# An antibody Fv against a bacterial four-helix bundle protein

The binder covers a helical surface of its target, a bacterial four-helix bundle protein. Leucine, isoleucine and alanine side chains lie there alongside a glutamine, a glutamate and an arginine. All structures and binding outcomes described here are computed, not measured.

Target sequence: MRSATSIGANANEASAAQTKKDFIAKMAISSKEARETHYWLRLLQKSQLVPLDYNDYILQIEELIRIITAIVKTSQNNLKR

Starting Fv: VH: QVQLQESGPGLVKPSETLSLTCTVSGFTDIFDIDHWVRQAPGKGLEWLGVILSFGITLYNTPFTSRLTISVDTSKNQFSLKLSSVTAADTAVYYCARSNAGYFDHWGQGTLVTVSS VL: EIVLTQSPDFQSVTPKEKVTITCRASQSVSSIYHWYQQKPDQSPKLLIKHATTLQSGIPSRFSGSGSGTDFTLTINSLEAEDAATYYCQQSGGLPETFGQGTKLEIK

A model of the two together, with the target as the first chain:
């Protein structure tokens, strides 16, 4: 729950950023938190501390990670220009 | 149950801007991932871009200079603007929602014709 | 960009026969492949997700297999309602891409 809200908050703050470098830094933080959320979901799935099937959430966060990673990579490449 | 519906003008003049809106009914979780896909008559599907729920976008490379995708969360809508259109932009335009990489929800599609 | 090439482009098929459609990716996308059916004047309909998982509500005569670069959609015992165009799609890499489509017609 906290990690999901943090991903959104960091992405939203990035859209208000004044420089390309500041945007990249904030989106990298969102990418890190998405990966932490992924790890947490896999632990919950294995442990069953809350007895749910987390597979759909895991697959969805994996899609989000791929998209955020591509956005950061594209932005970093634009900085080298 | 999530439903998507495209709306907007079906006829656009060359060099003008194509503008479409997708209205989403039903809410899912915070990780909604929404897309525009188009299909020229008799042709295959072409992915245009994605928008995340906080307004961050990624566009397919040929469209980066002409395409804008935006979201209005107060109206549960996201939109597409494609500038400087030509006859090559005539297509059925779909909005779609992805889940884990696949598109499990599609709008009905709307034909946009670019003609004088 | 990951190019998806489907085979065949077109096939005319007798009912109750087995149909195989292949999709080849220009580079590996693991199992992040999906298959869609599209009938004239309709939106695409998800059939198979992540290479092998049947979408809810899709008849069991549809199946998917493969990984990496080579993927297959199989229709066992074709029915008249299966006449449509079929697309593969990958979401392992961005931009997301679709195959060019395979049109199936019933003899």
């Amino acid at each position: 729950m906290r990690s999901a809200t943090s991903i959104g908050a960091n992405a939203n703050e990035a859209s208000a950023a004044q420089t390309k470098k500041d945007f990249i830094a904030k989106m990298a933080i969102s990418s890190k938190e998405a990966r932490e959320t992924h790890y947490w979901l896999r632990l919950l799935q294995k442990s069953q501390l809350v007895p749910l099937d987390y597979n759909d959430y895991i697959l969805q966060i994996e899609e989000l990670i791929r998209i955020i990673t591509a956005i950061v990579k594209t932005s970093q490449n634009n900085l080298k220009r | 149950q999530v439903q998507l519906q495209e709306s907007g003008p079906g006829l656009v003049k060359p060099s003008e801007t194509l503008s479409l809106t997708c209205t989403v009914s039903g809410f899912t979780d915070i990780f909604d991932i929404d897309h525009w896909v188009r299909q020229a008559p008799g042709k295959g599907l072409e992915w245009l871009g994605v928008i995340l729920s906080f307004g961050i976008t990624l566009y397919n490379t040929p469209f980066t200079s002409r395409l804008t995708i935006s979201v209005d969360t107060s109206k549960n809508q996201f939109s597409l603007k494609l500038s400087s259109v030509t006859a090559a932009d005539t297509a059925v335009y779909y909005c779609a929602r992805s889940n884990a990489g696949y598109f499990d929800h599609w709008g009905q599609g709307t034909l946009v014709t670019v003609s004088s | 960009e990951i190019v998806l090439t489907q085979s065949p482009d077109f096939q005319s098929v007798t009912p109750k026969e087995k149909v195989t459609i292949t999709c080849r990716a220009s580079q590996s996308v693991s199992s992040i492949y999906h298959w869609y059916q599209q009938k004239p004047d309709q939106s695409p309909k998800l059939l198979i997700k992540h290479a092998t998982t049947l979408q809810s509500g899709i008849p069991s005569r549809f199946s998917g297999s493969g990984s990496g670069t080579d993927f297959t959609l199989t229709i066992n015992s074709l029915e008249a309602e299966d006449a449509a165009t079929y697309y593969c799609q990958q979401s392992g890499g961005l931009p997301e891409t679709f195959g060019q489509g395979t049109k199936l017609e019933i003899k």

Residues are numbered sequentially along each chain, not by an antibody scheme. Each round is compared with the baseline, the best design so far.

## Round 1: heavy-chain Ile33→Phe

Heavy-chain Ile33, in CDR-H1, rests against target Glu63, Leu64 and Ile67. The bottom line on Ile33→Phe is that predicted binding is essentially unaffected, so the baseline stays.

The ring reaches the same residues. Elsewhere, heavy-chain Ile56 gains target Phe23 while heavy-chain Leu52 loses target Leu64, and such shifts may cancel out.

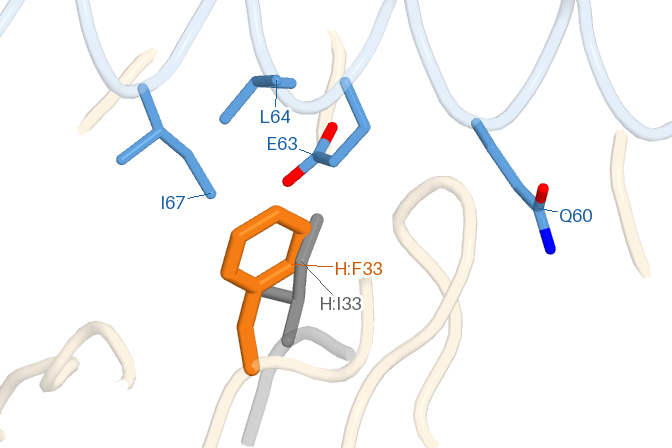
Heavy-chain Ile33→Phe beside target Gln60, Glu63, Leu64 and Ile67, with the old side chain gray, the new one orange and target residues blue. Here and below, any dashes link polar atoms that lie close in one sampled model; the text counts only contacts that most of the models share.

## Round 2: heavy-chain Val50→Met

Heavy-chain Val50, in CDR-H2, touches target Ile67. Built from the baseline, the Val50→Met variant is predicted to be neither stronger nor weaker, and valine stays.

Methionine also meets Ile67, while heavy-chain Ile33 loses target Glu63 and Leu64. Extra length apparently offers no net benefit.

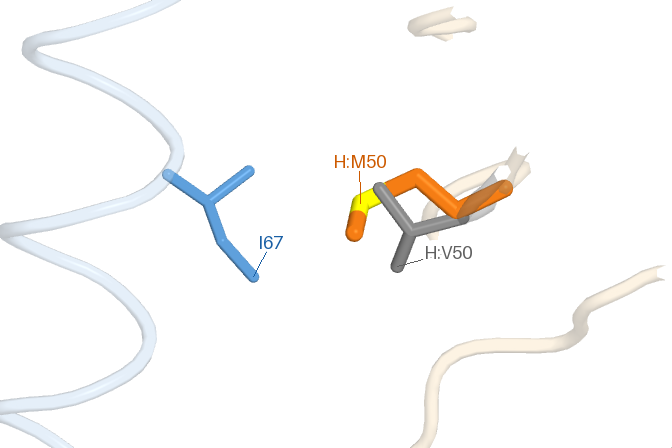
Heavy-chain Val50→Met beside target Ile67.

## Round 3: light-chain Ser91→Glu

Light-chain Ser91, in CDR-L3, hydrogen-bonds through its backbone to target Arg66. With Ser91→Glu, predicted binding stays put, as does the baseline.

Glutamate keeps that bond and adds a salt bridge to Arg66. The gain may be offset by the loss of backbone hydrogen bonds from heavy-chain Phe31 and Ala100 to target Gln60.

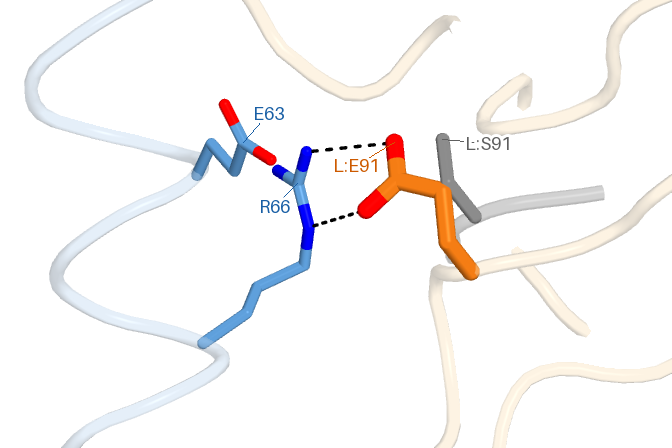
Light-chain Ser91→Glu beside target Glu63 and Arg66.

## Round 4: heavy-chain Ala100→Trp

Heavy-chain Ala100, in CDR-H3, touches target Leu59, and its backbone hydrogen-bonds to target Gln60 and Glu63. The bottom line on Ala100→Trp is far poorer predicted binding, so alanine stays.

No reliable bound arrangement emerges. The indole probably cannot fit where the loop runs so close to the helix.

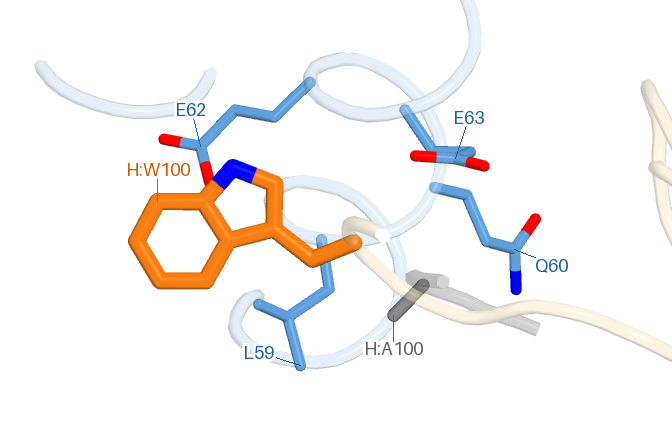
Heavy-chain Ala100→Trp beside target Leu59, Gln60, Glu62 and Glu63.

## Round 5: heavy-chain Ser98→Leu

Heavy-chain Ser98, also in CDR-H3, hydrogen-bonds to target Glu63. Against the baseline, the Ser98→Leu variant is predicted to be much the weaker binder and is dropped.

Its placement on the target is uncertain. Leucine has no hydroxyl to offer the carboxylate, and its bulk may crowd the site.

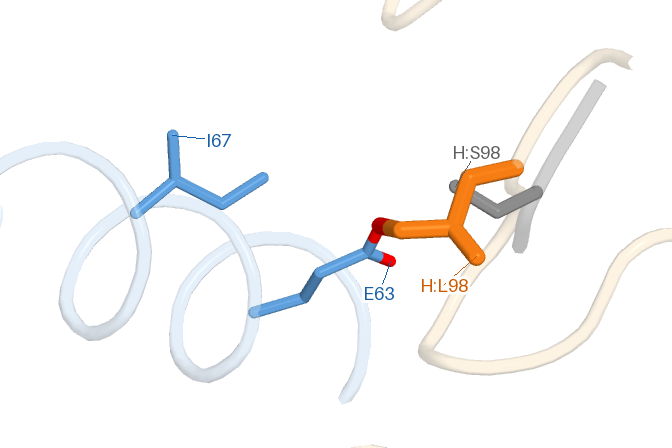
Heavy-chain Ser98→Leu beside target Glu63 and Ile67.

## Round 6: heavy-chain Leu52→Tyr

Heavy-chain Leu52, in CDR-H2, lies against target Leu64 and Ile67. With Leu52→Tyr, predicted binding goes down sharply, and leucine stays.

The complex cannot be modelled with confidence. A rigid ring with a polar tip plausibly fits this aliphatic patch poorly.

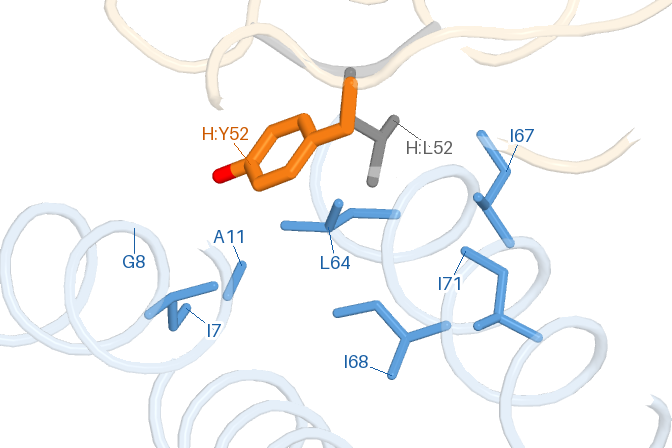
Heavy-chain Leu52→Tyr among target residues including Ile7, Leu64, Ile67 and Ile68.

## Round 7: heavy-chain Phe54→Asn

Heavy-chain Phe54, in CDR-H2, sits over target Gly8. The bottom line on Phe54→Asn is improved predicted binding, and the variant becomes the baseline.

Asparagine touches target Ala11 instead, and light-chain Leu94 gains target Arg66, although backbone hydrogen bonds to target Gln60 disappear. A smaller polar residue may let the Fv settle more comfortably.

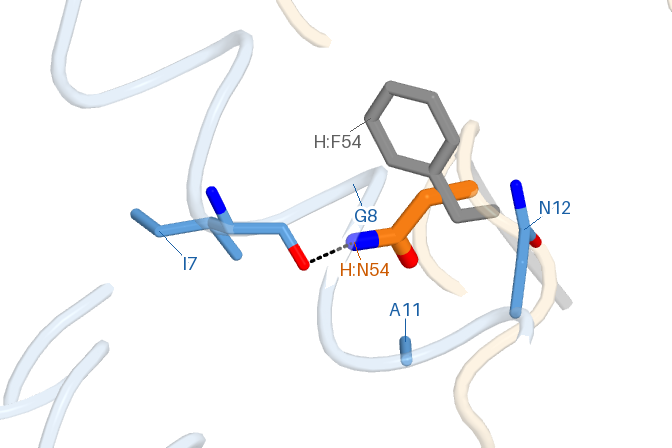
Heavy-chain Phe54→Asn beside target Ile7, Gly8, Ala11 and Asn12.

## Round 8: heavy-chain Ala100→Ser

Heavy-chain Ala100 now nestles against target Leu59 and Gln60, its backbone bonded to target Glu63. The Ser100 variant, built from this baseline, is the weaker binder in the prediction and is set aside.

Serine keeps the backbone bond but loses the packing. Taken with tryptophan, this suggests a place for a side chain both small and nonpolar.

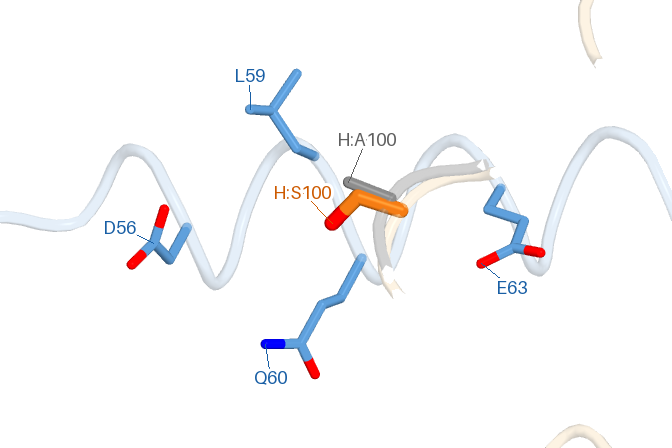
Heavy-chain Ala100→Ser beside target Asp56, Leu59, Gln60 and Glu63.

## Round 9: heavy-chain Asn54→Ile

Heavy-chain Asn54 contacts target Ala11. With Asn54→Ile, modelled binding goes down, so asparagine stays.

Isoleucine still touches Ala11, but heavy-chain Ile56 no longer does, and light-chain Leu94 loses target Arg66. Since phenylalanine and isoleucine both trail asparagine, polarity seems to suit this position.

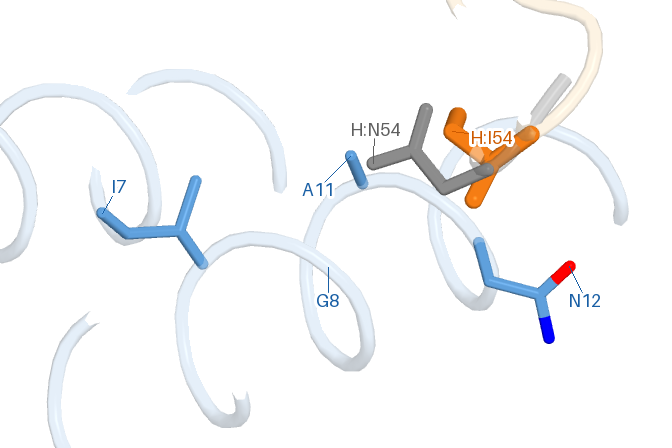
Heavy-chain Asn54→Ile beside target Ile7, Gly8, Ala11 and Asn12.

## Round 10: heavy-chain Ser98→Phe

Heavy-chain Ser98 still donates its hydrogen bond to target Glu63. The bottom line on Ser98→Phe is much poorer computed binding, and serine remains.

As with leucine, no dependable complex results. Both replacements remove the hydroxyl and add bulk, so either effect could be responsible.

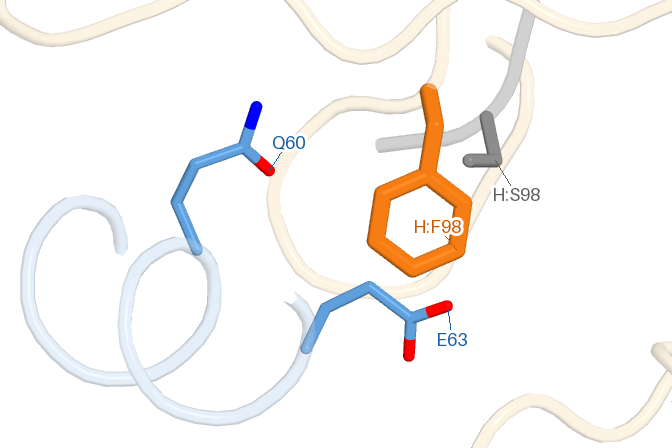
Heavy-chain Ser98→Phe beside target Gln60 and Glu63.

## Round 11: light-chain Tyr33→Leu

Light-chain Tyr33, in CDR-L1, makes no lasting contact with the target. The Tyr33→Leu variant is predicted to bind more strongly than the baseline and replaces it.

Leucine makes no lasting contact either, while heavy-chain Phe31 loses target Gln60 and heavy-chain Ile56 loses target Ala11. The contacts do not explain the gain.

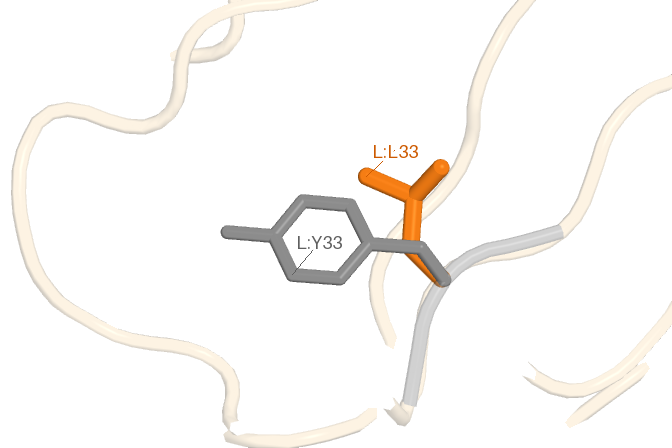
Light-chain Tyr33→Leu, with the old binder laid onto the new pose and no target residue near enough to draw.

## Round 12: light-chain Gly92→Ser

Light-chain Gly92, in CDR-L3, only grazes target Arg66. With Gly92→Ser, expected binding stays about level, and glycine is kept.

Serine brushes Arg66 just as lightly, probably too little to matter.

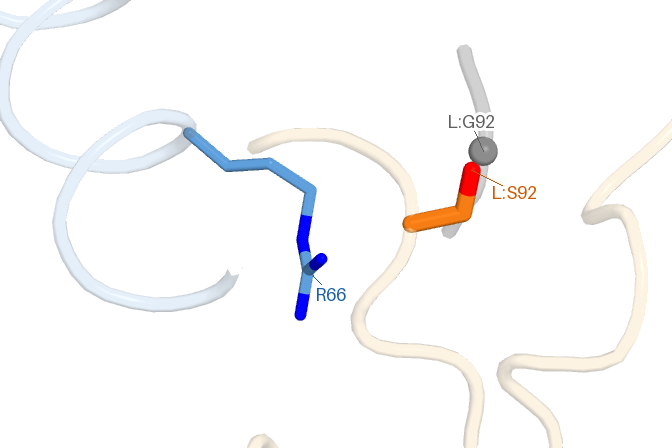
Light-chain Gly92→Ser beside target Arg66.

## Round 13: light-chain Ile32→Phe

Light-chain Ile32, in CDR-L1, leans on target Arg66. The bottom line on Ile32→Phe is far poorer predicted binding, so isoleucine stays.

The ring still meets Arg66, but light-chain Leu94 loses that residue, and heavy-chain Asn99 loses a hydrogen bond to target Gln60. The larger side chain may push neighboring loops out of position.

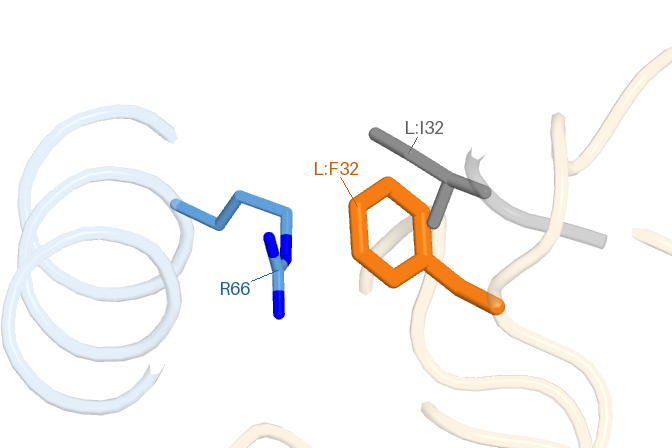
Light-chain Ile32→Phe beside target Arg66.

## Round 14: heavy-chain Ile30→Tyr and light-chain Glu96→Tyr

Heavy-chain Ile30, in CDR-H1, touches target Gln60, while light-chain Glu96, in CDR-L3, holds its negative charge near target Glu63. The variant with tyrosine at both positions is predicted to be the stronger binder and becomes the baseline.

Heavy-chain Tyr30 stays against Gln60, joined by heavy-chain Phe31, and light-chain Tyr96 hydrogen-bonds to Glu63. Trading repulsion for a hydrogen bond is a plausible benefit, but neither mutation is tested alone, so the credit belongs to the pair.

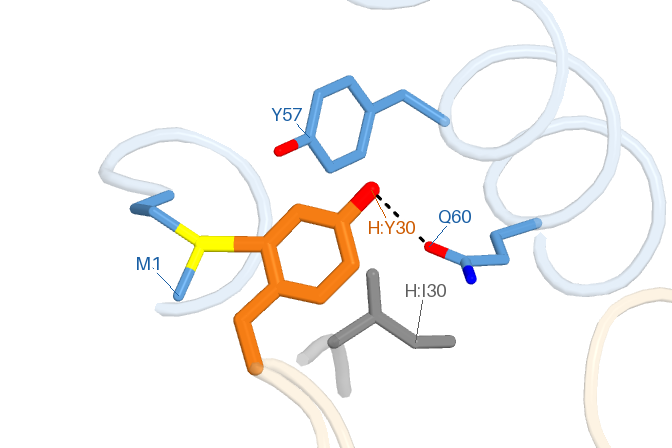
Heavy-chain Ile30→Tyr beside target Met1, Tyr57 and Gln60, with the old binder laid onto the new pose.

## Round 15: light-chain Ser91→Tyr

Light-chain Ser91 retains its backbone hydrogen bond to target Arg66. With Ser91→Tyr, predicted binding falls steeply, and serine stays.

Tyrosine presses against target Glu63 and Arg66 and hydrogen-bonds to the Glu63 backbone. However, the bond to Arg66 disappears, as does the contact between light-chain Ile32 and that arginine. The ring seems to disturb an arrangement that flexible glutamate preserves.

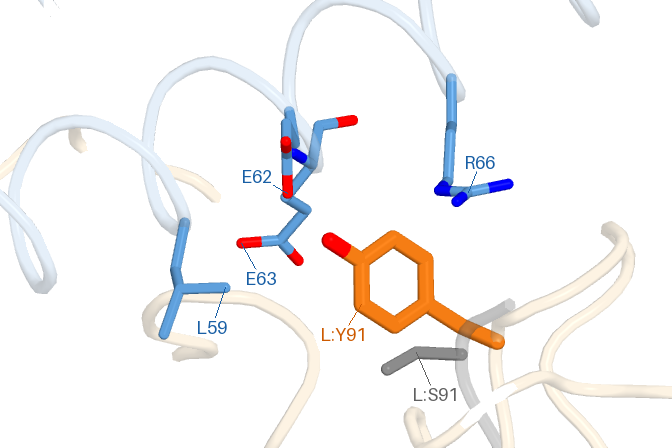
Light-chain Ser91→Tyr beside target Leu59, Glu62, Glu63 and Arg66, with the old binder laid onto the new pose.

## The best design

The round 14 variant is the best overall, carrying heavy-chain Ile30→Tyr and Phe54→Asn with light-chain Tyr33→Leu and Glu96→Tyr. Its predicted binding is far better than that of the starting Fv, and its interface is modelled with moderate confidence.

Final Fv: VH: QVQLQESGPGLVKPSETLSLTCTVSGFTDYFDIDHWVRQAPGKGLEWLGVILSNGITLYNTPFTSRLTISVDTSKNQFSLKLSSVTAADTAVYYCARSNAGYFDHWGQGTLVTVSS VL: EIVLTQSPDFQSVTPKEKVTITCRASQSVSSILHWYQQKPDQSPKLLIKHATTLQSGIPSRFSGSGSGTDFTLTINSLEAEDAATYYCQQSGGLPYTFGQGTKLEIK

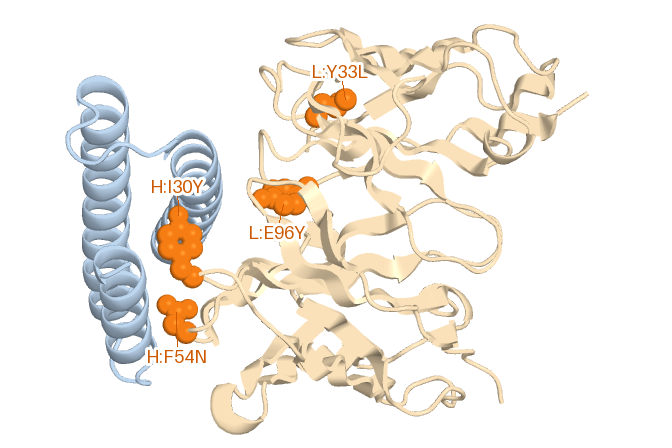
The whole final complex, with the target pale blue, the binder pale orange and side chains that differ from the start as orange spheres.

## What this target wants from a binder

Around target Glu63, the predictions favor neutral hydrogen-bond donors: heavy-chain Ser98, the backbone of heavy-chain Ala100 and Gly101, and light-chain Tyr96, though the last is tested only alongside heavy-chain Tyr30. Alanine at heavy-chain position 100 also supplies a small nonpolar side chain against target Leu59 and Gln60.

Aliphatic residues at heavy-chain positions 33, 50, 52, 56 and 58 cover target Leu64, Ile67 and Ile71. Target Arg66 is held by light-chain Ile32, Leu94 and the Ser91 backbone. Away from these main contacts, the predictions prefer asparagine at heavy-chain position 54 and leucine at light-chain position 33.

They disfavor bulky hydrophobic residues at heavy-chain position 98, and the aromatic replacements tried at heavy-chain positions 52 and 100 and light-chain positions 32 and 91. An added contact, even a salt bridge, need not improve predicted binding when existing ones are lost.